Biochemist: The site on this target, a ribosomal protein eL8/eL30/eS12/Gadd45 domain-containing protein from Opisthokonta, mixes leucines and tyrosines with arginines and lysines. How does a 92-residue minibinder cover the greasy parts while accommodating the positive charges?

Target: MAKKKQVLEGISFKLPLAIKTGKYAVGYRQTLRLLRKNEVKYLVVAANFPSVLRKKLEYYSALLGDLPLTIYSGNNNELAKLCEFKHRASVVSILDEGEADLLGIQG

Starting binder: NVNLEGALFSEEELREALLEELNEIFDQLREEYGDEFTEEDRLMFEAMFDEFLYGVDDDDPYTKEEVENIYRMLKNAPRFYRYLYRLRRARR

Here is the predicted structure of the unmutated complex.
């Protein structure tokens, strides 16, 4: 009962930390390339990412053995702002969590 | 099934081997699920694997790790379809 609120706050805190201390990539095409190489550890997609493409990423994640994927509650502008990117970001792939514990996020 | 030492196999040869494996998986799914495994499902899997293989416009040859990962995805296709099948029945 008490964990849902903390999970949302967890990604809002942990994702910027992973960006600053780890390795990441932005964009659907880069994500496909990195998934092919099995280099992606975590996926984050913006709430307004086209549903056809989001479903494909969900399918690839399942086919790769349930790769963690989170739908961020904000749009691509808000996701970019969270990560302090200069450009809008609809998909963020995490290759190395760095100091963040993204896999500790419940759900 | 695929032996890759850098760029030993062409993309065409890899694709043919993957399609052959995929067709065997489709035959397995048709036998297990009958009409519930539809032509639309088959086309979805083919399109996903085509996009995975050709959806990134790069000239680099496939690495051993990439081929192994593609085969792992292929081997997971029946498990993934069984999940979809359960999901569809739960929502009827």
């Amino acid at each position: 009962m008490a964990k849902k609120k903390q999970v949302l706050e967890g990604i809002s805190f942990k994702l910027p930390l992973a960006i600053k201390t780890g390795k990441y990539a932005v964009g659907y095409r880069q994500t496909l390339r990195l998934l092919r190489k099995n280099e992606v550890k975590y996926l984050v997609v913006a709430a307004n990412f086209p549903s056809v493409l989001r479903k494909k990423l969900e399918y690839y994640s399942a086919l790769l053995g349930d790769l963690p994927l989170t739908i961020y509650s904000g749009n691509n502008n808000e996701l970019a702002k969270l990560c302090e990117f200069k450009h809008r970001a609809s998909v963020v792939s995490i290759l190395d969590e760095g100091e963040a514990d993204l896999l500790g996020i419940q759900g | 099934n695929v032996n890759l030492e850098g760029a030993l196999f062409s993309e065409e040869e890899l694709r043919e081997a993957l399609l052959e494996e995929l067709n065997e998986i489709f035959d397995q799914l048709r036998e297990e699920y009958g009409d519930e495994f539809t032509e639309e499902d088959r086309l979805m899997f083919e399109a996903m694997f085509d996009e995975f293989l050709y959806g990134v416009d790069d000239d680099d040859p496939y690495t051993k790790e990439e081929v192994e990962n593609i085969y792992r995805m292929l081997k997971n296709a029946p498990r993934f379809y069984r999940y979809l099948y359960r999901l569809r029945r739960a929502r009827r």

Structural biologist: It starts with M44, M48 and F52 of its second helix and M73 and F80 of its third against target side chains including L35, Y59, Y60 and L63. Binder E51, D58 and E66 supply negative charge. Every structure and outcome here is computed, with no measurement of binding behind it.

Biochemist: Round one is V56G, in the binder's loop between those helices. What happens?

Structural biologist: Predicted affinity falls. Valine rests against target L32 and R33, whereas the glycine variant cannot be placed reliably. Glycine probably both removes that packing and loosens the loop. The starting design remains the incumbent, the best so far.

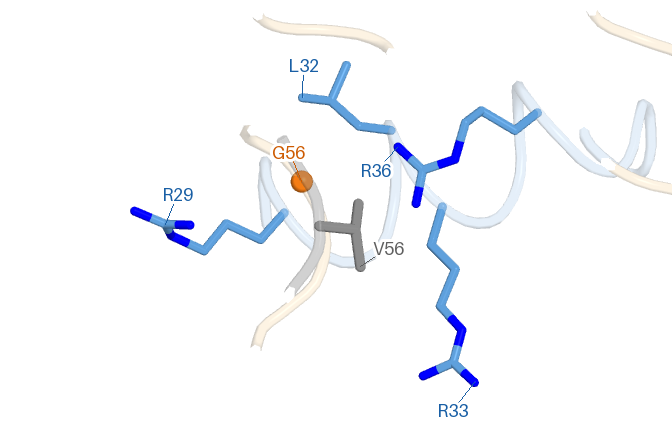
V56G near target R29, L32, R33 and R36, with the old side chain gray, the new one orange and target residues blue. Each close-up shows one of several predicted models, with close polar atoms joined by dashes; the description keeps to bonds found in a majority of the models.

Biochemist: And E51D, in the second helix?

Structural biologist: It ranks lower and is dropped. Glutamate hydrogen-bonds to target Y28 and Y60, lies against Y28 and L32, and forms a salt bridge with K56. Aspartate keeps the charge with one methylene less, but this variant's position is too uncertain to show what survives.

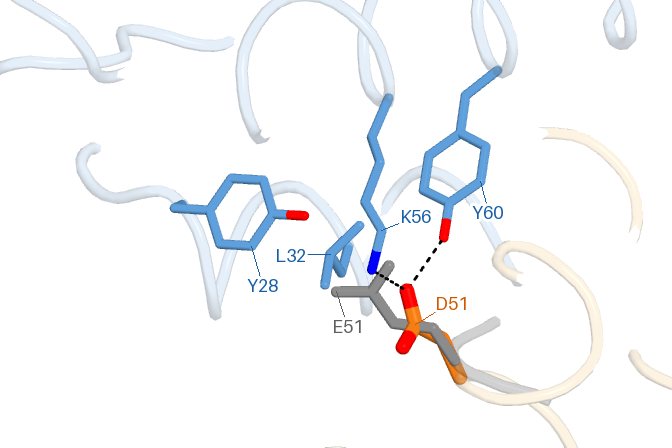
E51D with target Y28, L32, K56 and Y60.

Biochemist: Round three combines A47Q, D57P, I70L and A77I.

Structural biologist: The set comes out ahead in the prediction and becomes the incumbent. Q47, like the alanine, has no lasting contact. P57 skims target R29 and now R33, and may stiffen the loop. L70 loses isoleucine's contact with target R36, while I77, like alanine, only grazes L63. Elsewhere, binder R72 gains a hydrogen bond to the backbone of target L64, and binder E51 stops leaning on Y28. No single substitution can take the credit.

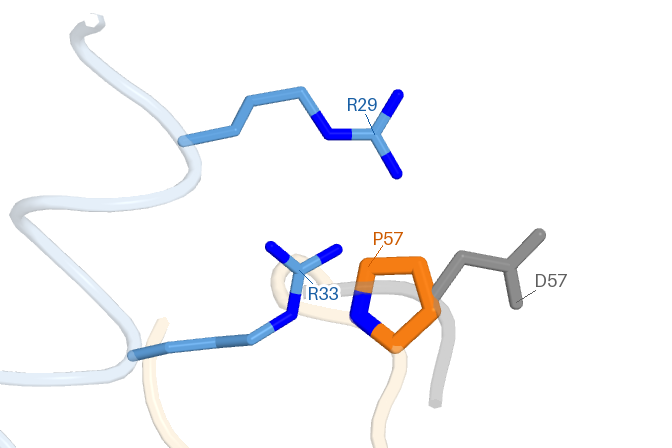
D57P with target R29 and R33.

Biochemist: What does V56G do on this new background?

Structural biologist: Computed binding goes down sharply, so valine stays. It still covers target L32 and R33, and without it there is again no dependable binding mode. The same result on two backgrounds suggests that this side chain helps seat the loop.

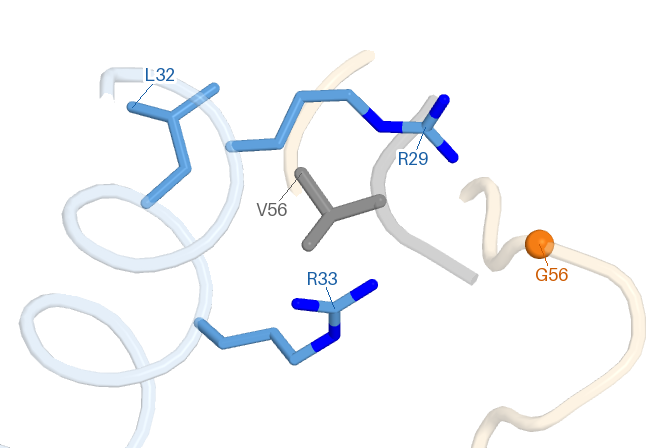
V56G, laid onto the earlier design's pose, with target R29, L32 and R33.

Biochemist: Next come D58S, R72K, M73Q and R79E together.

Structural biologist: They are far inferior by the score, and none is kept. In the incumbent, D58 pairs with target R36 and K37, and R79 with target D66. Binder R72 hydrogen-bonds to N38 and the L64 backbone, and M73 nestles against L63 and L64. Removing one charge, reversing another and making a greasy contact polar could each hurt, but the variant has no trustworthy pose to separate them.

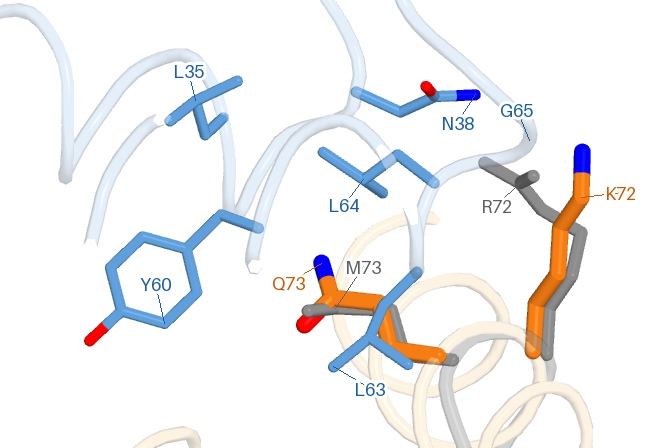
R72K and M73Q, laid onto the earlier design's pose, with target L35, N38, Y60, L63, L64 and G65.

Biochemist: How about L53I, in the second helix?

Structural biologist: Predicted affinity rises, and isoleucine is carried forward. Both isomers merely brush target R36, and binder R72 actually loses its hydrogen bond to the L64 backbone. The contacts don't explain the gain.

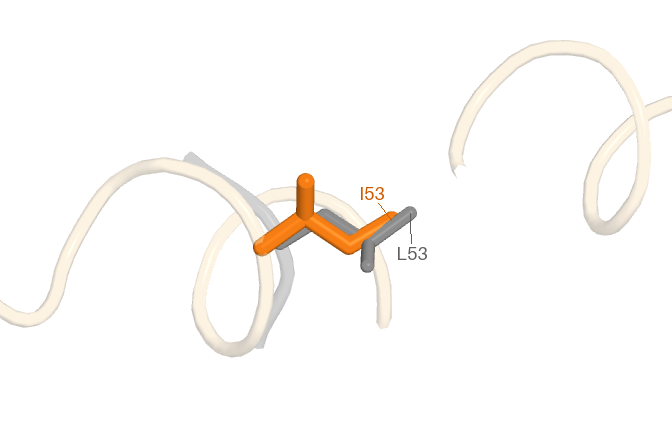
L53I, with no target residue close enough to be drawn.

Biochemist: Round seven makes M44L, earlier in that helix.

Structural biologist: It ranks about level, so the incumbent keeps methionine. Either side chain sits against target Y59, which suggests that the ring is content with a medium-sized hydrophobic neighbor, branched or not.

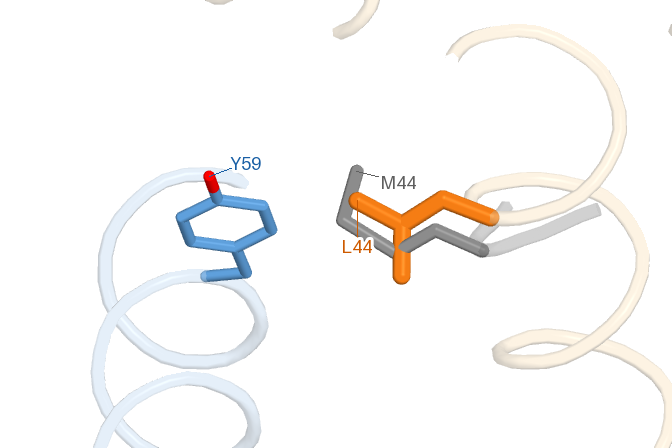
M44L with target Y59.

Biochemist: What of E51M, F52Y, N69L and M73F as a group?

Structural biologist: The group comes out far behind in the prediction and is discarded. Methionine cannot reproduce E51's salt bridge to target K56, nor leucine an amide hydrogen bond from N69 to the R36 backbone. Tyrosine adds a hydroxyl where F52 meets target R36 and Y60, and phenylalanine puts a rigid ring where M73 meets L63 and L64. With the complex so uncertain, any could be responsible.

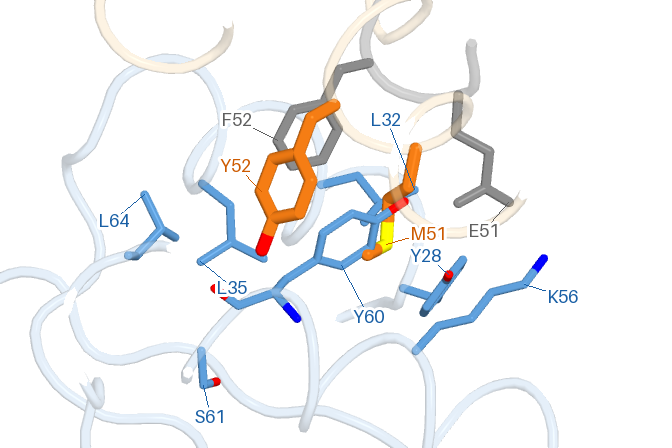
E51M and F52Y, laid onto the earlier design's pose, with target Y28, L32, L35, K56, Y60, S61 and L64.

Biochemist: Round nine puts an acid in the loop with Y62E.

Structural biologist: Predicted affinity falls steeply, and tyrosine is retained. Its ring lies along target R36, to which it also hydrogen-bonds. Glutamate still touches R36 and forms a salt bridge, but binder D58 loses its own bridge to that arginine, and binder P57 loses a backbone hydrogen bond to target R33. The two acids may compete, unsettling the loop. A new ion pair can cost more than it brings.

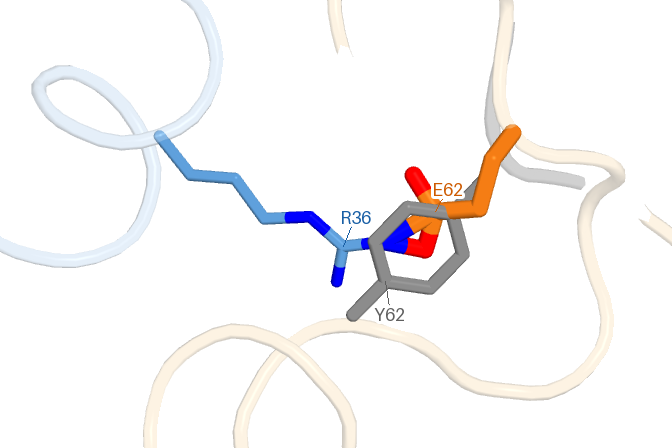
Y62E with target R36.

Biochemist: And E51D, now made on the present incumbent?

Structural biologist: This time it ranks higher and is adopted. Aspartate keeps the salt bridge with target K56 but gives up glutamate's hydrogen bonds to Y28 and Y60 and its contact with L32. Those losses don't explain an improvement. The binder has changed elsewhere since round two, so the preferred length of this acid apparently depends on its surroundings.

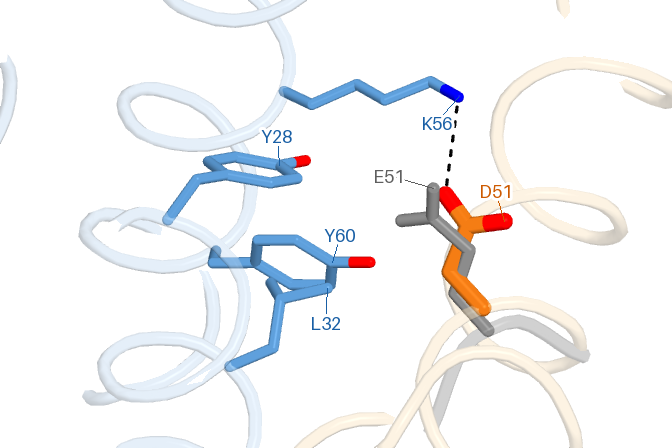
E51D with target Y28, L32, K56 and Y60.

Biochemist: Round eleven is F80V, in the third helix.

Structural biologist: Computed binding goes down, so phenylalanine stays. Its ring spans target Y59, A62 and L63, while valine reaches only the latter two. Binder R79 picks up a hydrogen bond to the A62 backbone, which seemingly cannot make up for losing the aromatic contact.

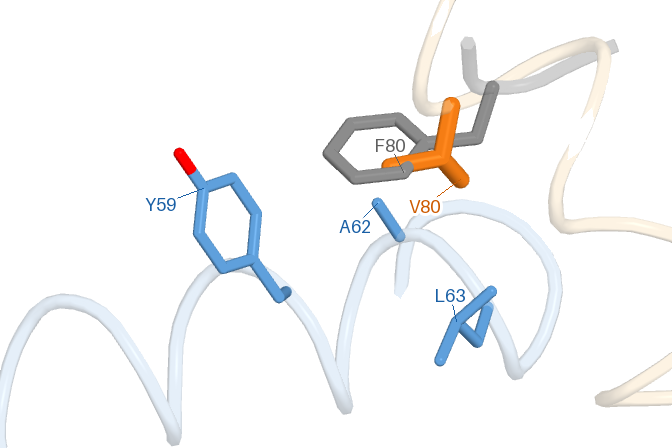
F80V with target Y59, A62 and L63.

Biochemist: Then F49Y, D51E, E66L and R88I, all at once?

Structural biologist: That variant ranks much lower, and the incumbent stands. Beforehand, binder F49 touches target L63, D51 pairs with K56, E66 lies against K37, and R88 just reaches Y59. Afterward, no convincing complex emerges. A hydroxyl beside a leucine or a lost acid beside a lysine might be costly, but neither is isolated here.

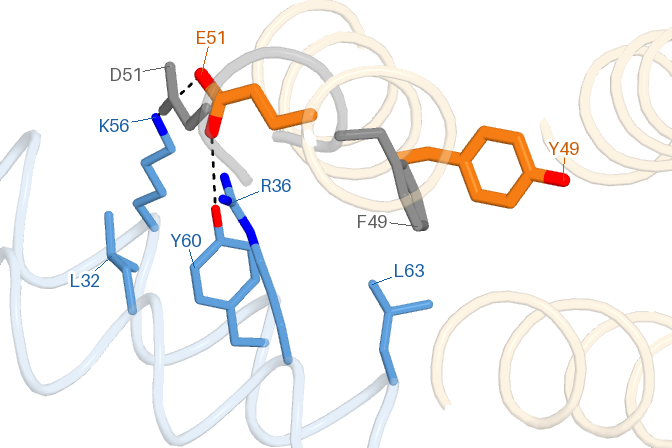
D51E and F49Y with target L32, R36, K56, Y60 and L63.

Biochemist: What follows from I77V, in the third helix?

Structural biologist: It is markedly inferior by the score and is not kept. Isoleucine by now sits firmly against target L63, which valine, one carbon smaller, scarcely reaches. Binder M48 gains contact with L63, while binder F52 loses target L32. A small gap may thus shift packing across the interface.

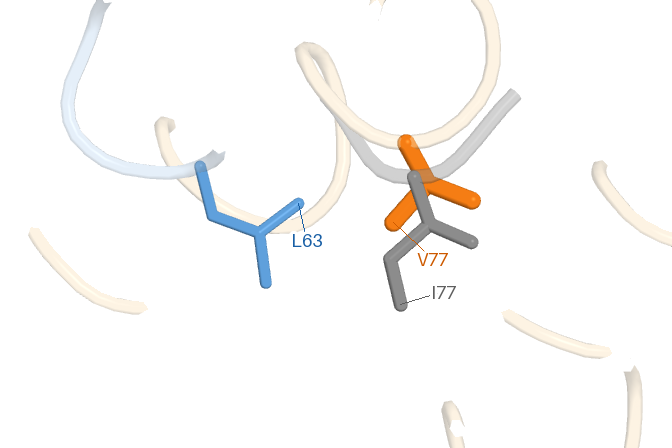
I77V with target L63.

Biochemist: Round fourteen tries F80I.

Structural biologist: Predicted affinity drops a long way, leaving phenylalanine in place. The ring's contacts with target Y59, A62 and L63 give way to an unresolved pose. Isoleucine and valine both lack a flat aromatic face, which may be what this patch favors, though the contacts don't say why isoleucine costs more.

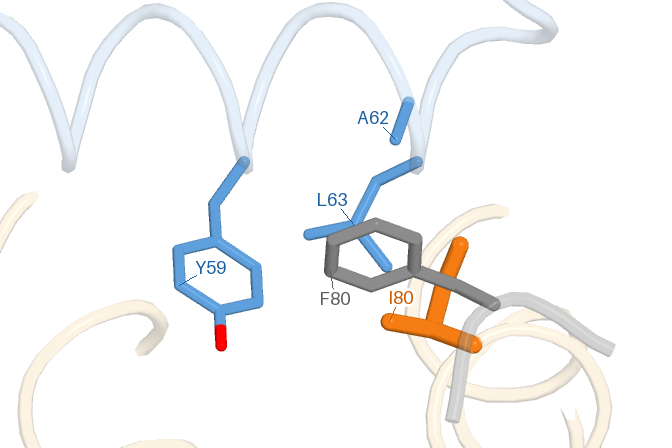
F80I with target Y59, A62 and L63.

Biochemist: And E66Y, in the same helix?

Structural biologist: It comes out well behind in the prediction and is set aside. Glutamate lies against target K37, near R36, and the tyrosine variant finds no reliable seat. Lost negative charge beside those basic residues, added bulk, or both could account for it.

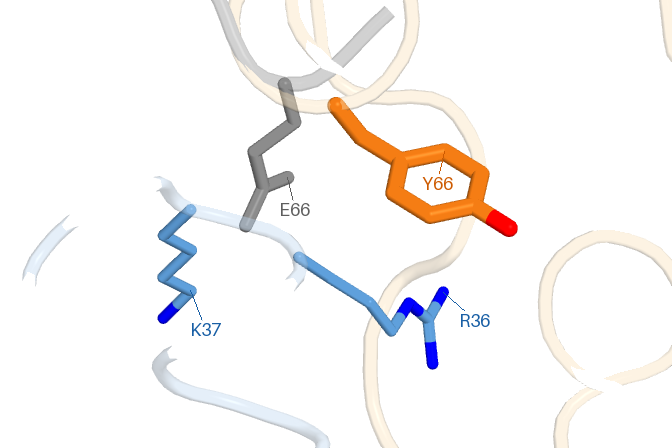
E66Y with target R36 and K37.

Biochemist: Round sixteen makes F52S, in the second helix.

Structural biologist: Computed binding goes down heavily, and the incumbent is unchanged. Phenylalanine fits among target L32, L35, R36 and Y60, and also makes a backbone hydrogen bond with R36. Small, polar serine would presumably leave that hollow unfilled, and the variant cannot be positioned with confidence.

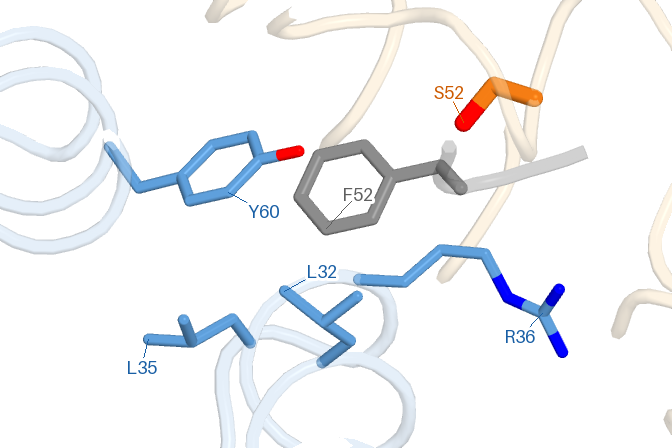
F52S, laid onto the earlier design's pose, with target L32, L35, R36 and Y60.

Biochemist: What about G55V, at the end of that helix?

Structural biologist: It is superior by the score and joins the incumbent. Glycine hardly meets target R29, whereas valine presses against both R29 and L32. It probably buries more nonpolar surface, since an arginine's hydrocarbon stem can serve for packing much as a leucine does.

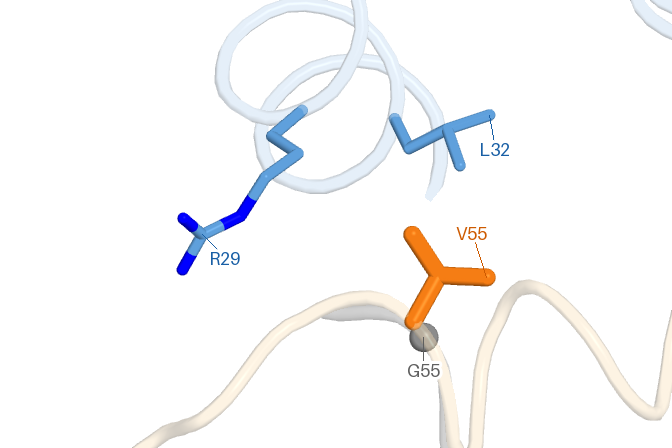
G55V with target R29 and L32.

Biochemist: Round eighteen is F52W.

Structural biologist: It ranks far lower, so phenylalanine remains. Its contacts with target L32, L35, R36 and Y60 have no credible counterpart in the tryptophan variant. The double ring may be too large, and together with serine this points to a hollow with a narrow size preference.

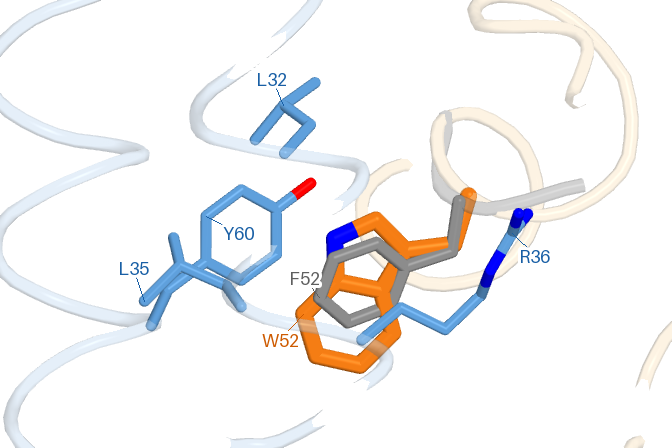
F52W with target L32, L35, R36 and Y60.

Biochemist: Which design is best overall?

Structural biologist: The one from round seventeen, carrying A47Q, E51D, L53I, G55V, D57P, I70L and A77I. It ranks far higher than the start, and its interface is predicted with confidence.

Final binder: NVNLEGALFSEEELREALLEELNEIFDQLREEYGDEFTEEDRLMFEQMFDDFIYVVPDDDPYTKEEVENLYRMLKNIPRFYRYLYRLRRARR

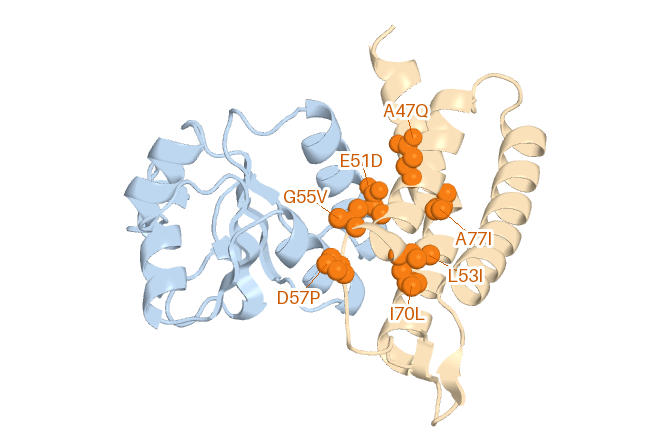
The whole final complex, with the target pale blue, the binder pale orange and side chains that differ from the start as orange spheres.

Biochemist: So what does this target want from a binder?

Structural biologist: The predictions favor closely fitted hydrophobic side chains bordered by acids. Binder F52 belongs among target L32, L35, R36 and Y60, binder F80 across Y59, A62 and L63, and binder I77 against L63. Valines at binder 55 and 56 cover target R29, L32 and R33. Binder M48 and M73 also meet target Y60 and L63, though neither is varied alone, and position 44 accepts methionine or leucine.

At the polar border, binder D58 and E66 pair with target R36 in the final model, with binder Y62 alongside and N69 hydrogen-bonding to the target backbone. An acid at binder 51 meets target K56, its best length depending on the background.

The predictions disfavor glycine at binder 56, serine or tryptophan at 52, valine at 77, valine or isoleucine at 80, glutamate at 62 and tyrosine at 66. Even on this basic surface, they favor acids only where these leave the neighboring contacts intact.